# Substitutions in a minibinder against FlgG

The starting design was a helical minibinder of 64 residues, and the prediction could not settle how it sat on its target, the flagellar basal-body rod protein FlgG from Anaerotignum. All structures and outcomes described here were computed rather than measured.

Target sequence: MEMSFYNGKVGAAAQQTKLDVVANNIANVNTAGYKTKNQSFSDLMYNNMAGKDGLESKVKVGSGAKADRTSISFEKGSTNLSSSDLDFTIEGRGFFALQNPQTKKYCYTTNGSFVLSQKEDGFYLTSKEGYFVIGESGNPIKIKTDDGNLTEEETDKDGNPLDGETVSVKDAKPAVFDFPRTEGMLSIGDTNFVPVEKNGKPFLVEARVTSGSFEGSNVDISKEFVKVIEAQRAYQYSLRVVQTTDEIQNLVNNLR

Starting design: SMADIQIKQLKELIALVKDPEIKKILEKAVERLKREKGKLSYYEVLEIASAATEAAMEIYKKKQ

Predicted complex (target, then binder):
């Protein structure tokens, strides 16, 4: 009796959690660099139990956003040509490094669709959230501009050579990092990731980075529909077990 | 209720996919679930929702 009620309640909660993940994947089908998230029953049980072991799966990270554990598919999306020189694609594996300007903490992203953000000392390459894109020097990338427009000039207005910290877009080299293991990385927002201890330390890689293009999401909407159908059918099977148990209970009650 | 859960989820799919033909199929399921709320078993609710989701998937595949 109580198992029938409990199974129905747990099944509905599990289905809703799966469908929330699917909805987020579909919502990001056109988001540059988005990596499909998956929620298995094992991941659901782990997330619920992590509160008992101390808050590792719900660790607050530097932006104030909550990080949550999901299974993430890091398969490469398509490469798409862009009219923006501020869009970048990594050839092969790797992540761009972003720095939160308030907390100075780092996160890693597969989304190479960057923007210019004006600061008091010039224009910087940032994510849409305003996080600095880190160059191969380890510093935020500062971009050459003339009246807010991109320029390739090698000198300032007085004819002096520019410092090496300020580059043209075509000379910008966002640093590319990789991890010994990417399984179990925490997702913050839609395309940003934070490693945990088991991922190992990030290491710089020599990867080819191409401007004027961006990596598309790896979302396959047909596969997301399959996930919805599978969740619905799995729950129908669970409900057949509950219904059979209720029918037996009704027979017992009617004999009384 | 299971009908309310499925209605919410179907409406999310409609908004996310933004295809008129898929929207029409999923909205027919939403209307049926609303009209027959309280008259359907949980199993029947899920059968209606899964049939609509499968039809939407087949429409999406044809447009690939």
């Amino acid at each position: 009796m109580e198992m029938s009620f409990y199974n129905g309640k747990v099944g509905a909660a599990a289905q809703q959690t799966k469908l929330d993940v699917v909805a987020n994947n579909i919502a990001n089908v056109n988001t540059a660099g988005y990596k499909t998230k998956n929620q298995s029953f094992s991941d659901l049980m782990y997330n619920n139990m992590a509160g008992k072991d101390g808050l590792e799966s719900k660790v607050k990270v530097g932006s104030g956003a909550k990080a949550d554990r999901t299974s993430i598919s890091f398969e490469k999306g398509s490469t798409n040509l862009s009219s923006s020189d501020l869009d970048f694609t990594i050839e092969g594996r790797g992540f761009f490094a972003l720095q939160n300007p308030q907390t100075k903490k780092y996160c890693y992203t597969t989304n190479g669709s960057f923007v210019l953000s004006q600061k008091e000392d010039g224009f910087y390459l940032t994510s849409k959230e305003g996080y600095f894109v880190i160059g191969e020097s380890g510093n935020p990338i500062k971009i050459k501009t003339d009246d807010g427009n991109l320029t390739e000039e090698e000198t300032d207005k007085d004819g002096n050579p520019l410092d090496g910290e300020t580059v043209s877009v075509k000379d910008a080299k966002p640093a590319v990092f990789d991890f010994p293991r990417t399984e179990g990385m925490l997702s913050i927002g839609d395309t940003n990731f934070v490693p945990v201890e088991k991922n190992g330390k990030p290491f710089l890689v020599e990867a080819r980075v191409t401007s004027g293009s961006f990596e598309g999401s790896n979302v396959d909407i047909s596969k997301e529909f399959v996930k919805v159908i599978e969740a619905q059918r799995a729950y129908q099977y669970s409900l057949r077990v509950v219904q059979t148990t209720d029918e037996i209970q009704n027979l017992v009650n009617n004999l009384r | 209720s299971m009908a309310d859960i499925q209605i919410k989820q179907l409406k999310e799919l409609i908004a996310l996919v933004k295809d008129p033909e898929i929207k029409k199929i999923l909205e027919k399921a939403v209307e049926r679930l609303k009209r027959e709320k309280g008259k359907l078993s949980y199993y029947e609710v899920l059968e209606i929702a899964s049939a609509a989701t499968e039809a939407a998937m087949e429409i999406y595949k044809k447009k690939q």

Each variant was made from, and compared with, the parent sequence, meaning the best design up to that point.

## Q9L

In silico, Q9L left affinity about the same. It replaced a polar amide in the binder's first helix with a hydrophobic side chain, but neither version could be placed reliably, and the parent sequence was kept.

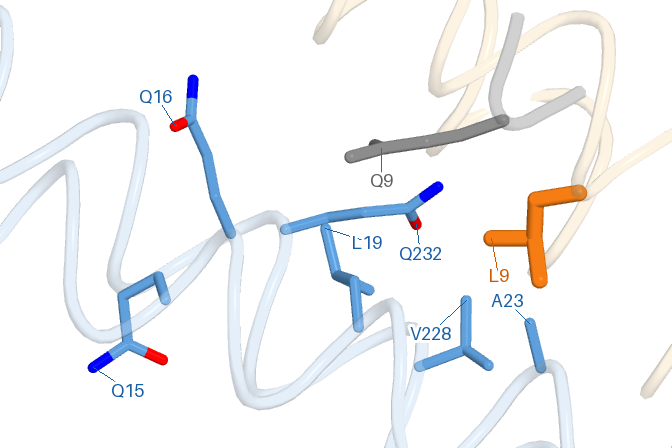
Q9L near target Gln15, Leu19 and Gln232, with the old side chain gray, the new one orange and target residues blue. Only one of the repeated predictions is pictured each time, with dashes for its possible hydrogen bonds; the description keeps to bonds found in a majority of the models.

## Y43W

With Y43W engineered in, the binder was predicted to be a looser partner. Enlarging this aromatic residue in the third helix left the binding mode unresolved, so no contacts explained the loss.

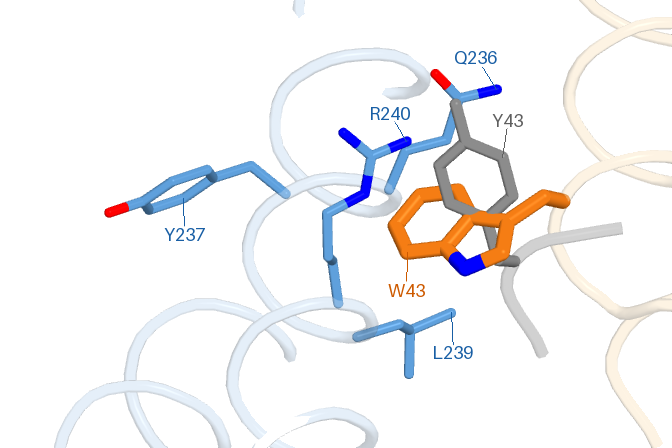
Y43W beside target Gln236, Tyr237, Leu239 and Arg240.

## E54D

Per the model, E54D probably lowered affinity. Aspartate kept the negative charge on the third helix but shortened its reach, a possible cause that the uncertain placement could not confirm.

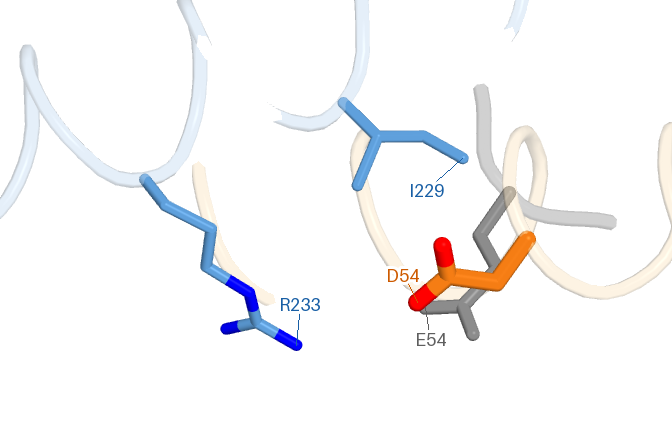
E54D with target Ile229 and Arg233.

## I5T, L16S and L46K

In silico, I5T, L16S and L46K together reduced affinity. Each exchanged a hydrophobic side chain for a polar or charged one, perhaps removing useful packing surface, although the binder's position remained unclear.

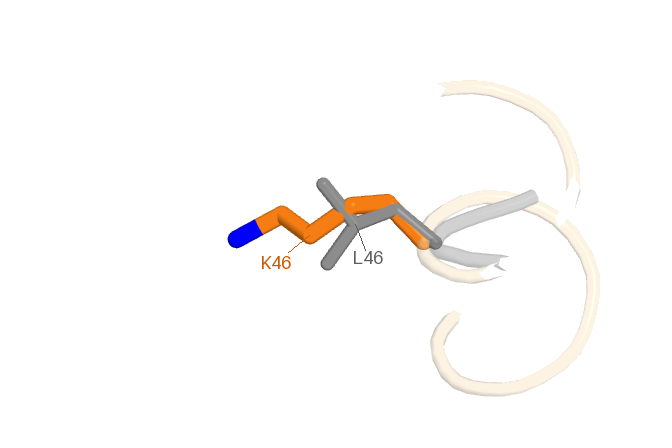
L46K, with the old binder laid onto the new pose and no target residue close enough to draw.

## Y60L

Introducing Y60L made the binder a looser partner in the prediction. Leucine removed an aromatic ring and hydroxyl late in the third helix, but there was no dependable complex to show why that mattered.

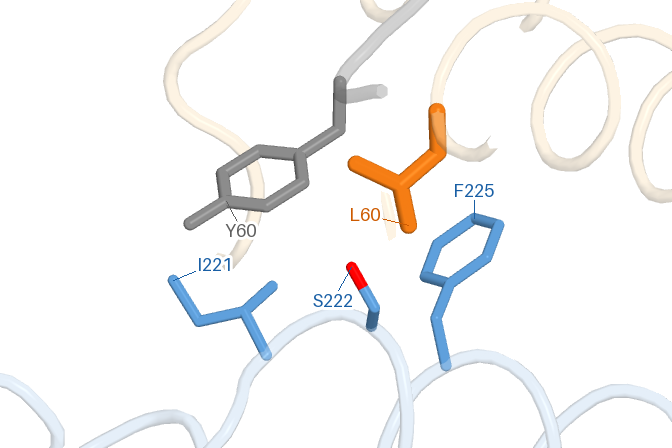
Y60L near target Ile221, Ser222 and Phe225.

## Y42D

Per the model, Y42D probably boosted affinity greatly, and the binder now took up a defined position. Its Asp42 only grazed target Leu239, too little to explain the gain. Aspartate often stabilizes the beginning of a helix and may have done so for the third helix here. This variant became the parent sequence.

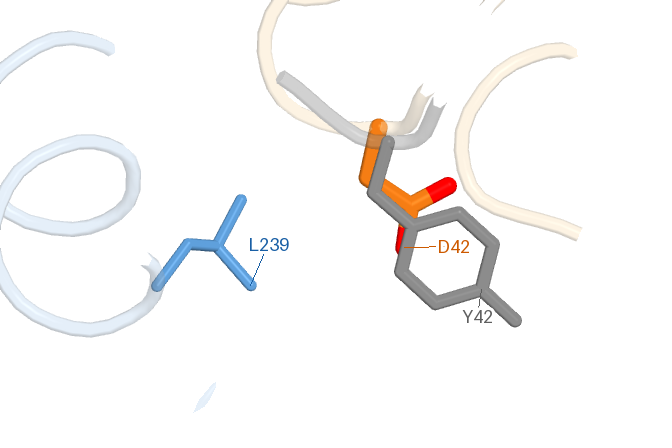
Y42D beside target Leu239.

## S50D

In silico, S50D lowered affinity sharply. The binder's small Ser50 had rested against target Gln232, and with aspartate the binder could no longer be placed reliably. Burying a charge in this close-fitting spot was probably costly.

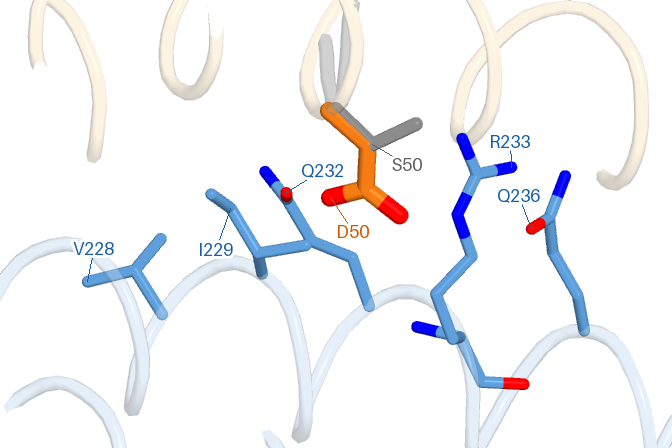
S50D laid onto the earlier design's pose, near target Ile229, Gln232 and Arg233.

## T53M

With T53M built in, FlgG was expected to find the binder a looser partner. Both side chains lay against target Phe225, Val228 and Ile229, so the contacts gave no clear cause. Compact threonine may have fitted this hydrophobic patch better than long, flexible methionine.

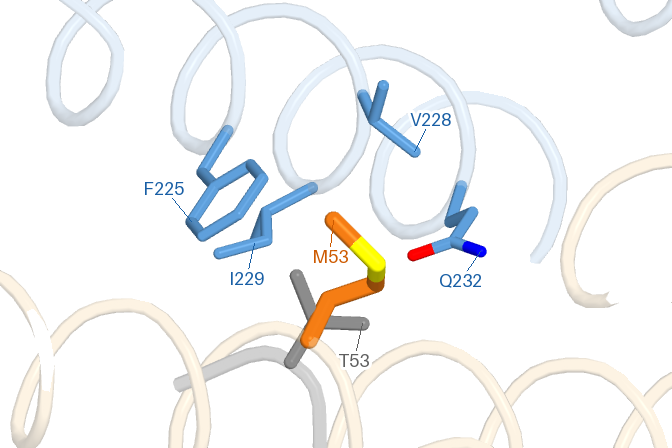
T53M against target Phe225, Val228 and Ile229.

## E12K, V17M and M57F

Per the model, E12K, V17M and M57F together probably raised affinity. Binder Glu12 had only brushed target Ala23, whereas Lys12 leaned on it and formed a salt bridge with target Asp20. Met17, in a binder loop, reached target Phe225 more fully than valine had. Binder Phe57 kept methionine's contacts with target Phe225, Val226 and Ile229 and added Ser222. Charge pairing and fuller packing may both have helped, and all three substitutions were carried forward.

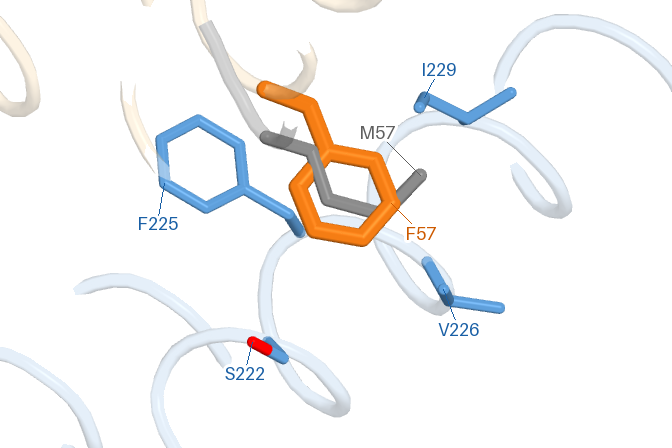
M57F among target Ser222, Phe225, Val226 and Ile229.

## I5Y, Q6H and E54L

In silico, I5Y, Q6H and E54L caused a large drop in affinity. The binder shifted, and although its Tyr5 hydrogen-bonded to target Asp20 and the Gln16 backbone, Q6H lost a hydrogen bond to target Gln232 and E54L removed a salt bridge to target Arg233. The new bonds apparently could not compensate.

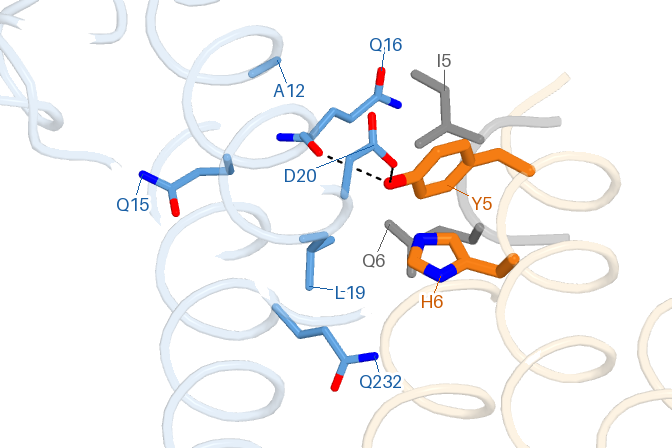
I5Y and Q6H near target Gln16, Leu19, Asp20 and Gln232.

## Q9N and F57T

Engineering in Q9N and F57T gave a tighter predicted partner. Binder Asn9 stayed against target Leu19, and its shorter amide gained a hydrogen bond to the backbone of target Gln15. Binder Thr57 retained only the contact with target Phe225. Elsewhere, binder Gln6 bonded to target Gln15 and binder Lys12 and Leu13 met target Leu19, although binder Thr53 lost a hydrogen bond to target Gln232. The pair may have seated the first helix better, and both entered the parent sequence.

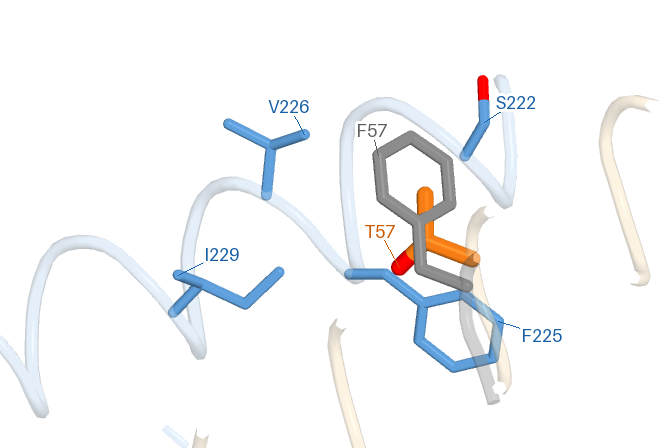
F57T with target Ser222, Phe225, Val226 and Ile229.

## S50N and A56L

Per the model, S50N with A56L probably cut affinity severely. Binder position 50 moved from target Gln232 to Ile229, while binder Leu56 pressed on target Phe225, which alanine had scarcely reached. Binder Leu13 lost that ring, and binder Gln6 lost its bond to target Gln15. The added bulk may have unseated the helices.

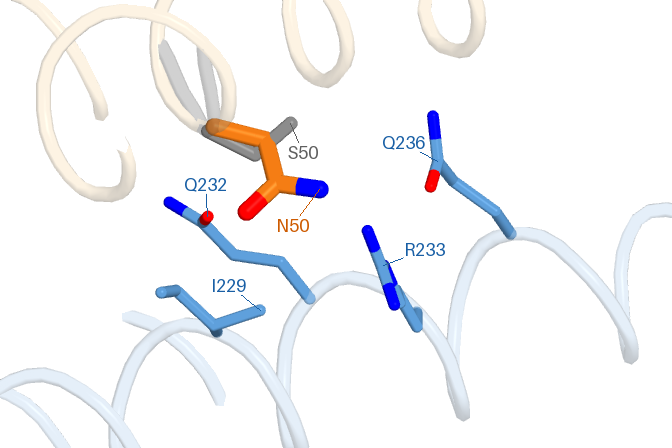
S50N near target Ile229 and Gln232, with the old binder laid onto the new pose.

## M17V

In silico, reverting to valine through M17V lowered affinity. Valine still touched target Phe225, but binder Leu13 no longer did. This isolated substitution suggested that the longer methionine supported the packing around that ring.

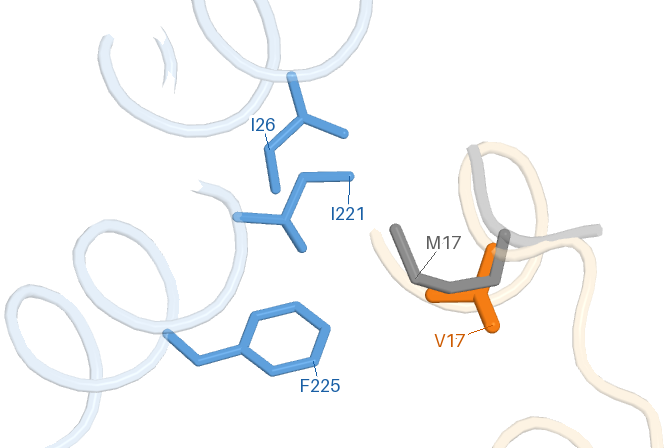
M17V near target Ile26, Ile221 and Phe225.

## Q6F, T53I and E54D

A binder carrying Q6F, T53I and E54D was predicted to be a far looser partner, and its placement became uncertain. Phenylalanine could not reproduce binder Gln6's hydrogen bonds to target Gln15 and Gln232, isoleucine added bulk at the hydrophobic patch, and aspartate had less reach toward target Arg233. Any of these could have contributed.

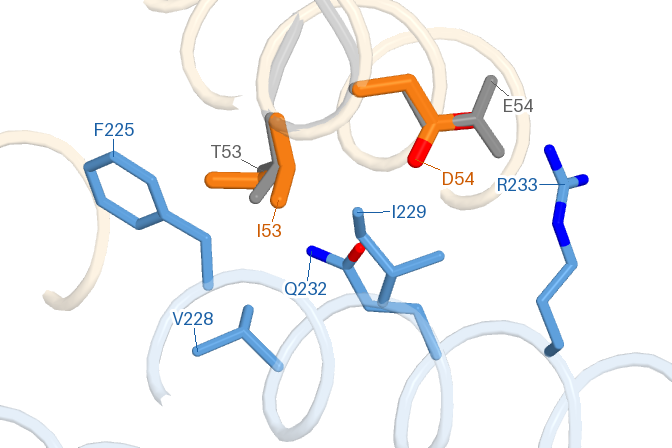
T53I and E54D laid onto the earlier design's pose, near target Phe225, Ile229 and Arg233.

## E47T and T53R

Per the model, E47T with T53R probably weakened binding greatly. Binder position 47 traded its salt bridge with target Arg233 for contact with Leu251. Binder Arg53 hydrogen-bonded to target Gln232 but lost Phe225. Removing a charge pair while putting a long, charged residue on a hydrophobic patch plausibly disturbed the fit.

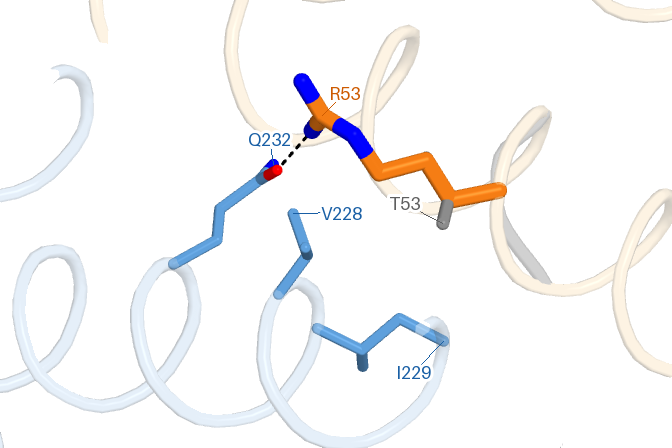
T53R near target Val228, Ile229 and Gln232, with the old binder laid onto the new pose.

## M2I, N9L and Y43K

In silico, M2I, N9L and Y43K reduced affinity steeply. Binder Ile2 kept target Tyr235 but lost methionine's reach to Ala12 and Gln15. Binder Leu9 gained target Val228 but gave up the bond to the Gln15 backbone. Binder Lys43 merely skimmed target Leu239, whereas tyrosine had lain against target Gln236 and bonded to it through the binder backbone. No single loss could be blamed.

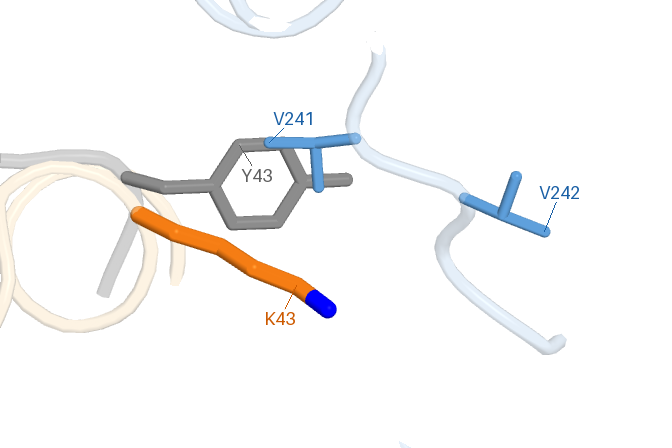
Y43K near target Val241 and Val242, with the old binder laid onto the new pose.

## T57G

With T57G introduced, the binder was expected to be an essentially unchanged partner. Glycine hardly reached target Phe225 and binder Leu13 lost contact with it, but binder Ala56 met the ring, perhaps compensating. The parent sequence kept threonine.

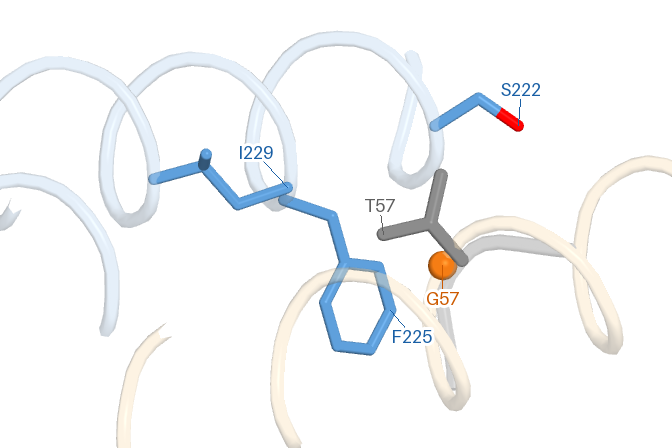
T57G beside target Ser222, Phe225 and Ile229.

## L46Q

Per the model, L46Q probably did little to affinity. Glutamine preserved the contacts with target Tyr235 and Gln236 and replaced packing against Gln232 with a hydrogen bond to its backbone. The trade appeared even, and leucine was retained.

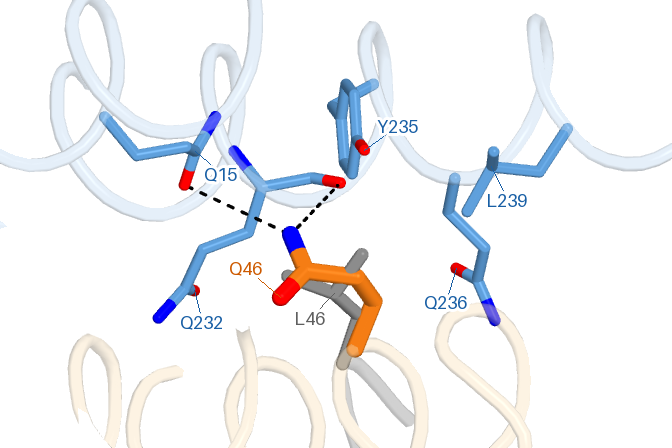
L46Q among target Gln232, Tyr235 and Gln236.

## The design with Q9N, E12K, V17M, Y42D and M57T

The best design overall carried these five substitutions and was predicted to bind far better than the start. Its first and third helices formed a confidently modelled interface with the target helices spanning Ala12 to Ala27 and Ile221 to Leu239.

Final sequence: SMADIQIKNLKKLIALMKDPEIKKILEKAVERLKREKGKLSDYEVLEIASAATEAATEIYKKKQ

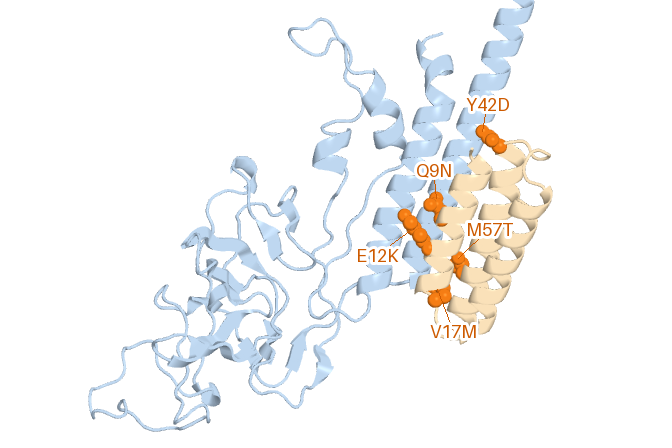
The whole final complex, with the target pale blue, the binder pale orange and side chains that differ from the start as orange spheres.

## What FlgG wants from a binder

Along the binder's first helix, the predictions favored polar partners set among hydrophobic ones. The amides of Gln6 and Asn9 bonded to target Gln15, with Gln6 also reaching target Gln232, and Lys12 paired with target Asp20. Binder Met2, Ile5, Leu13 and Leu16 supplied the surrounding packing. Most of this evidence came from combined substitutions.

Around target Phe225, the predictions favored a long hydrophobic Met17 and a compact Thr53 in the binder. They also favored a small Ser50 against target Gln232, acidic Glu47 and Glu54 facing target Arg233, and tyrosines at binder positions 43 and 60 against target Gln236 and Ile221, respectively. Aspartate in place of binder Tyr42 gave the largest predicted gain despite minimal contact, while binder positions 46 and 57 tolerated some variety.

The changes to avoid, according to the predictions, were added bulk or charge at binder positions 50 and 53, and combinations that sacrificed the hydrogen bonds to target Gln15 and Gln232 or the salt bridges to target Arg233.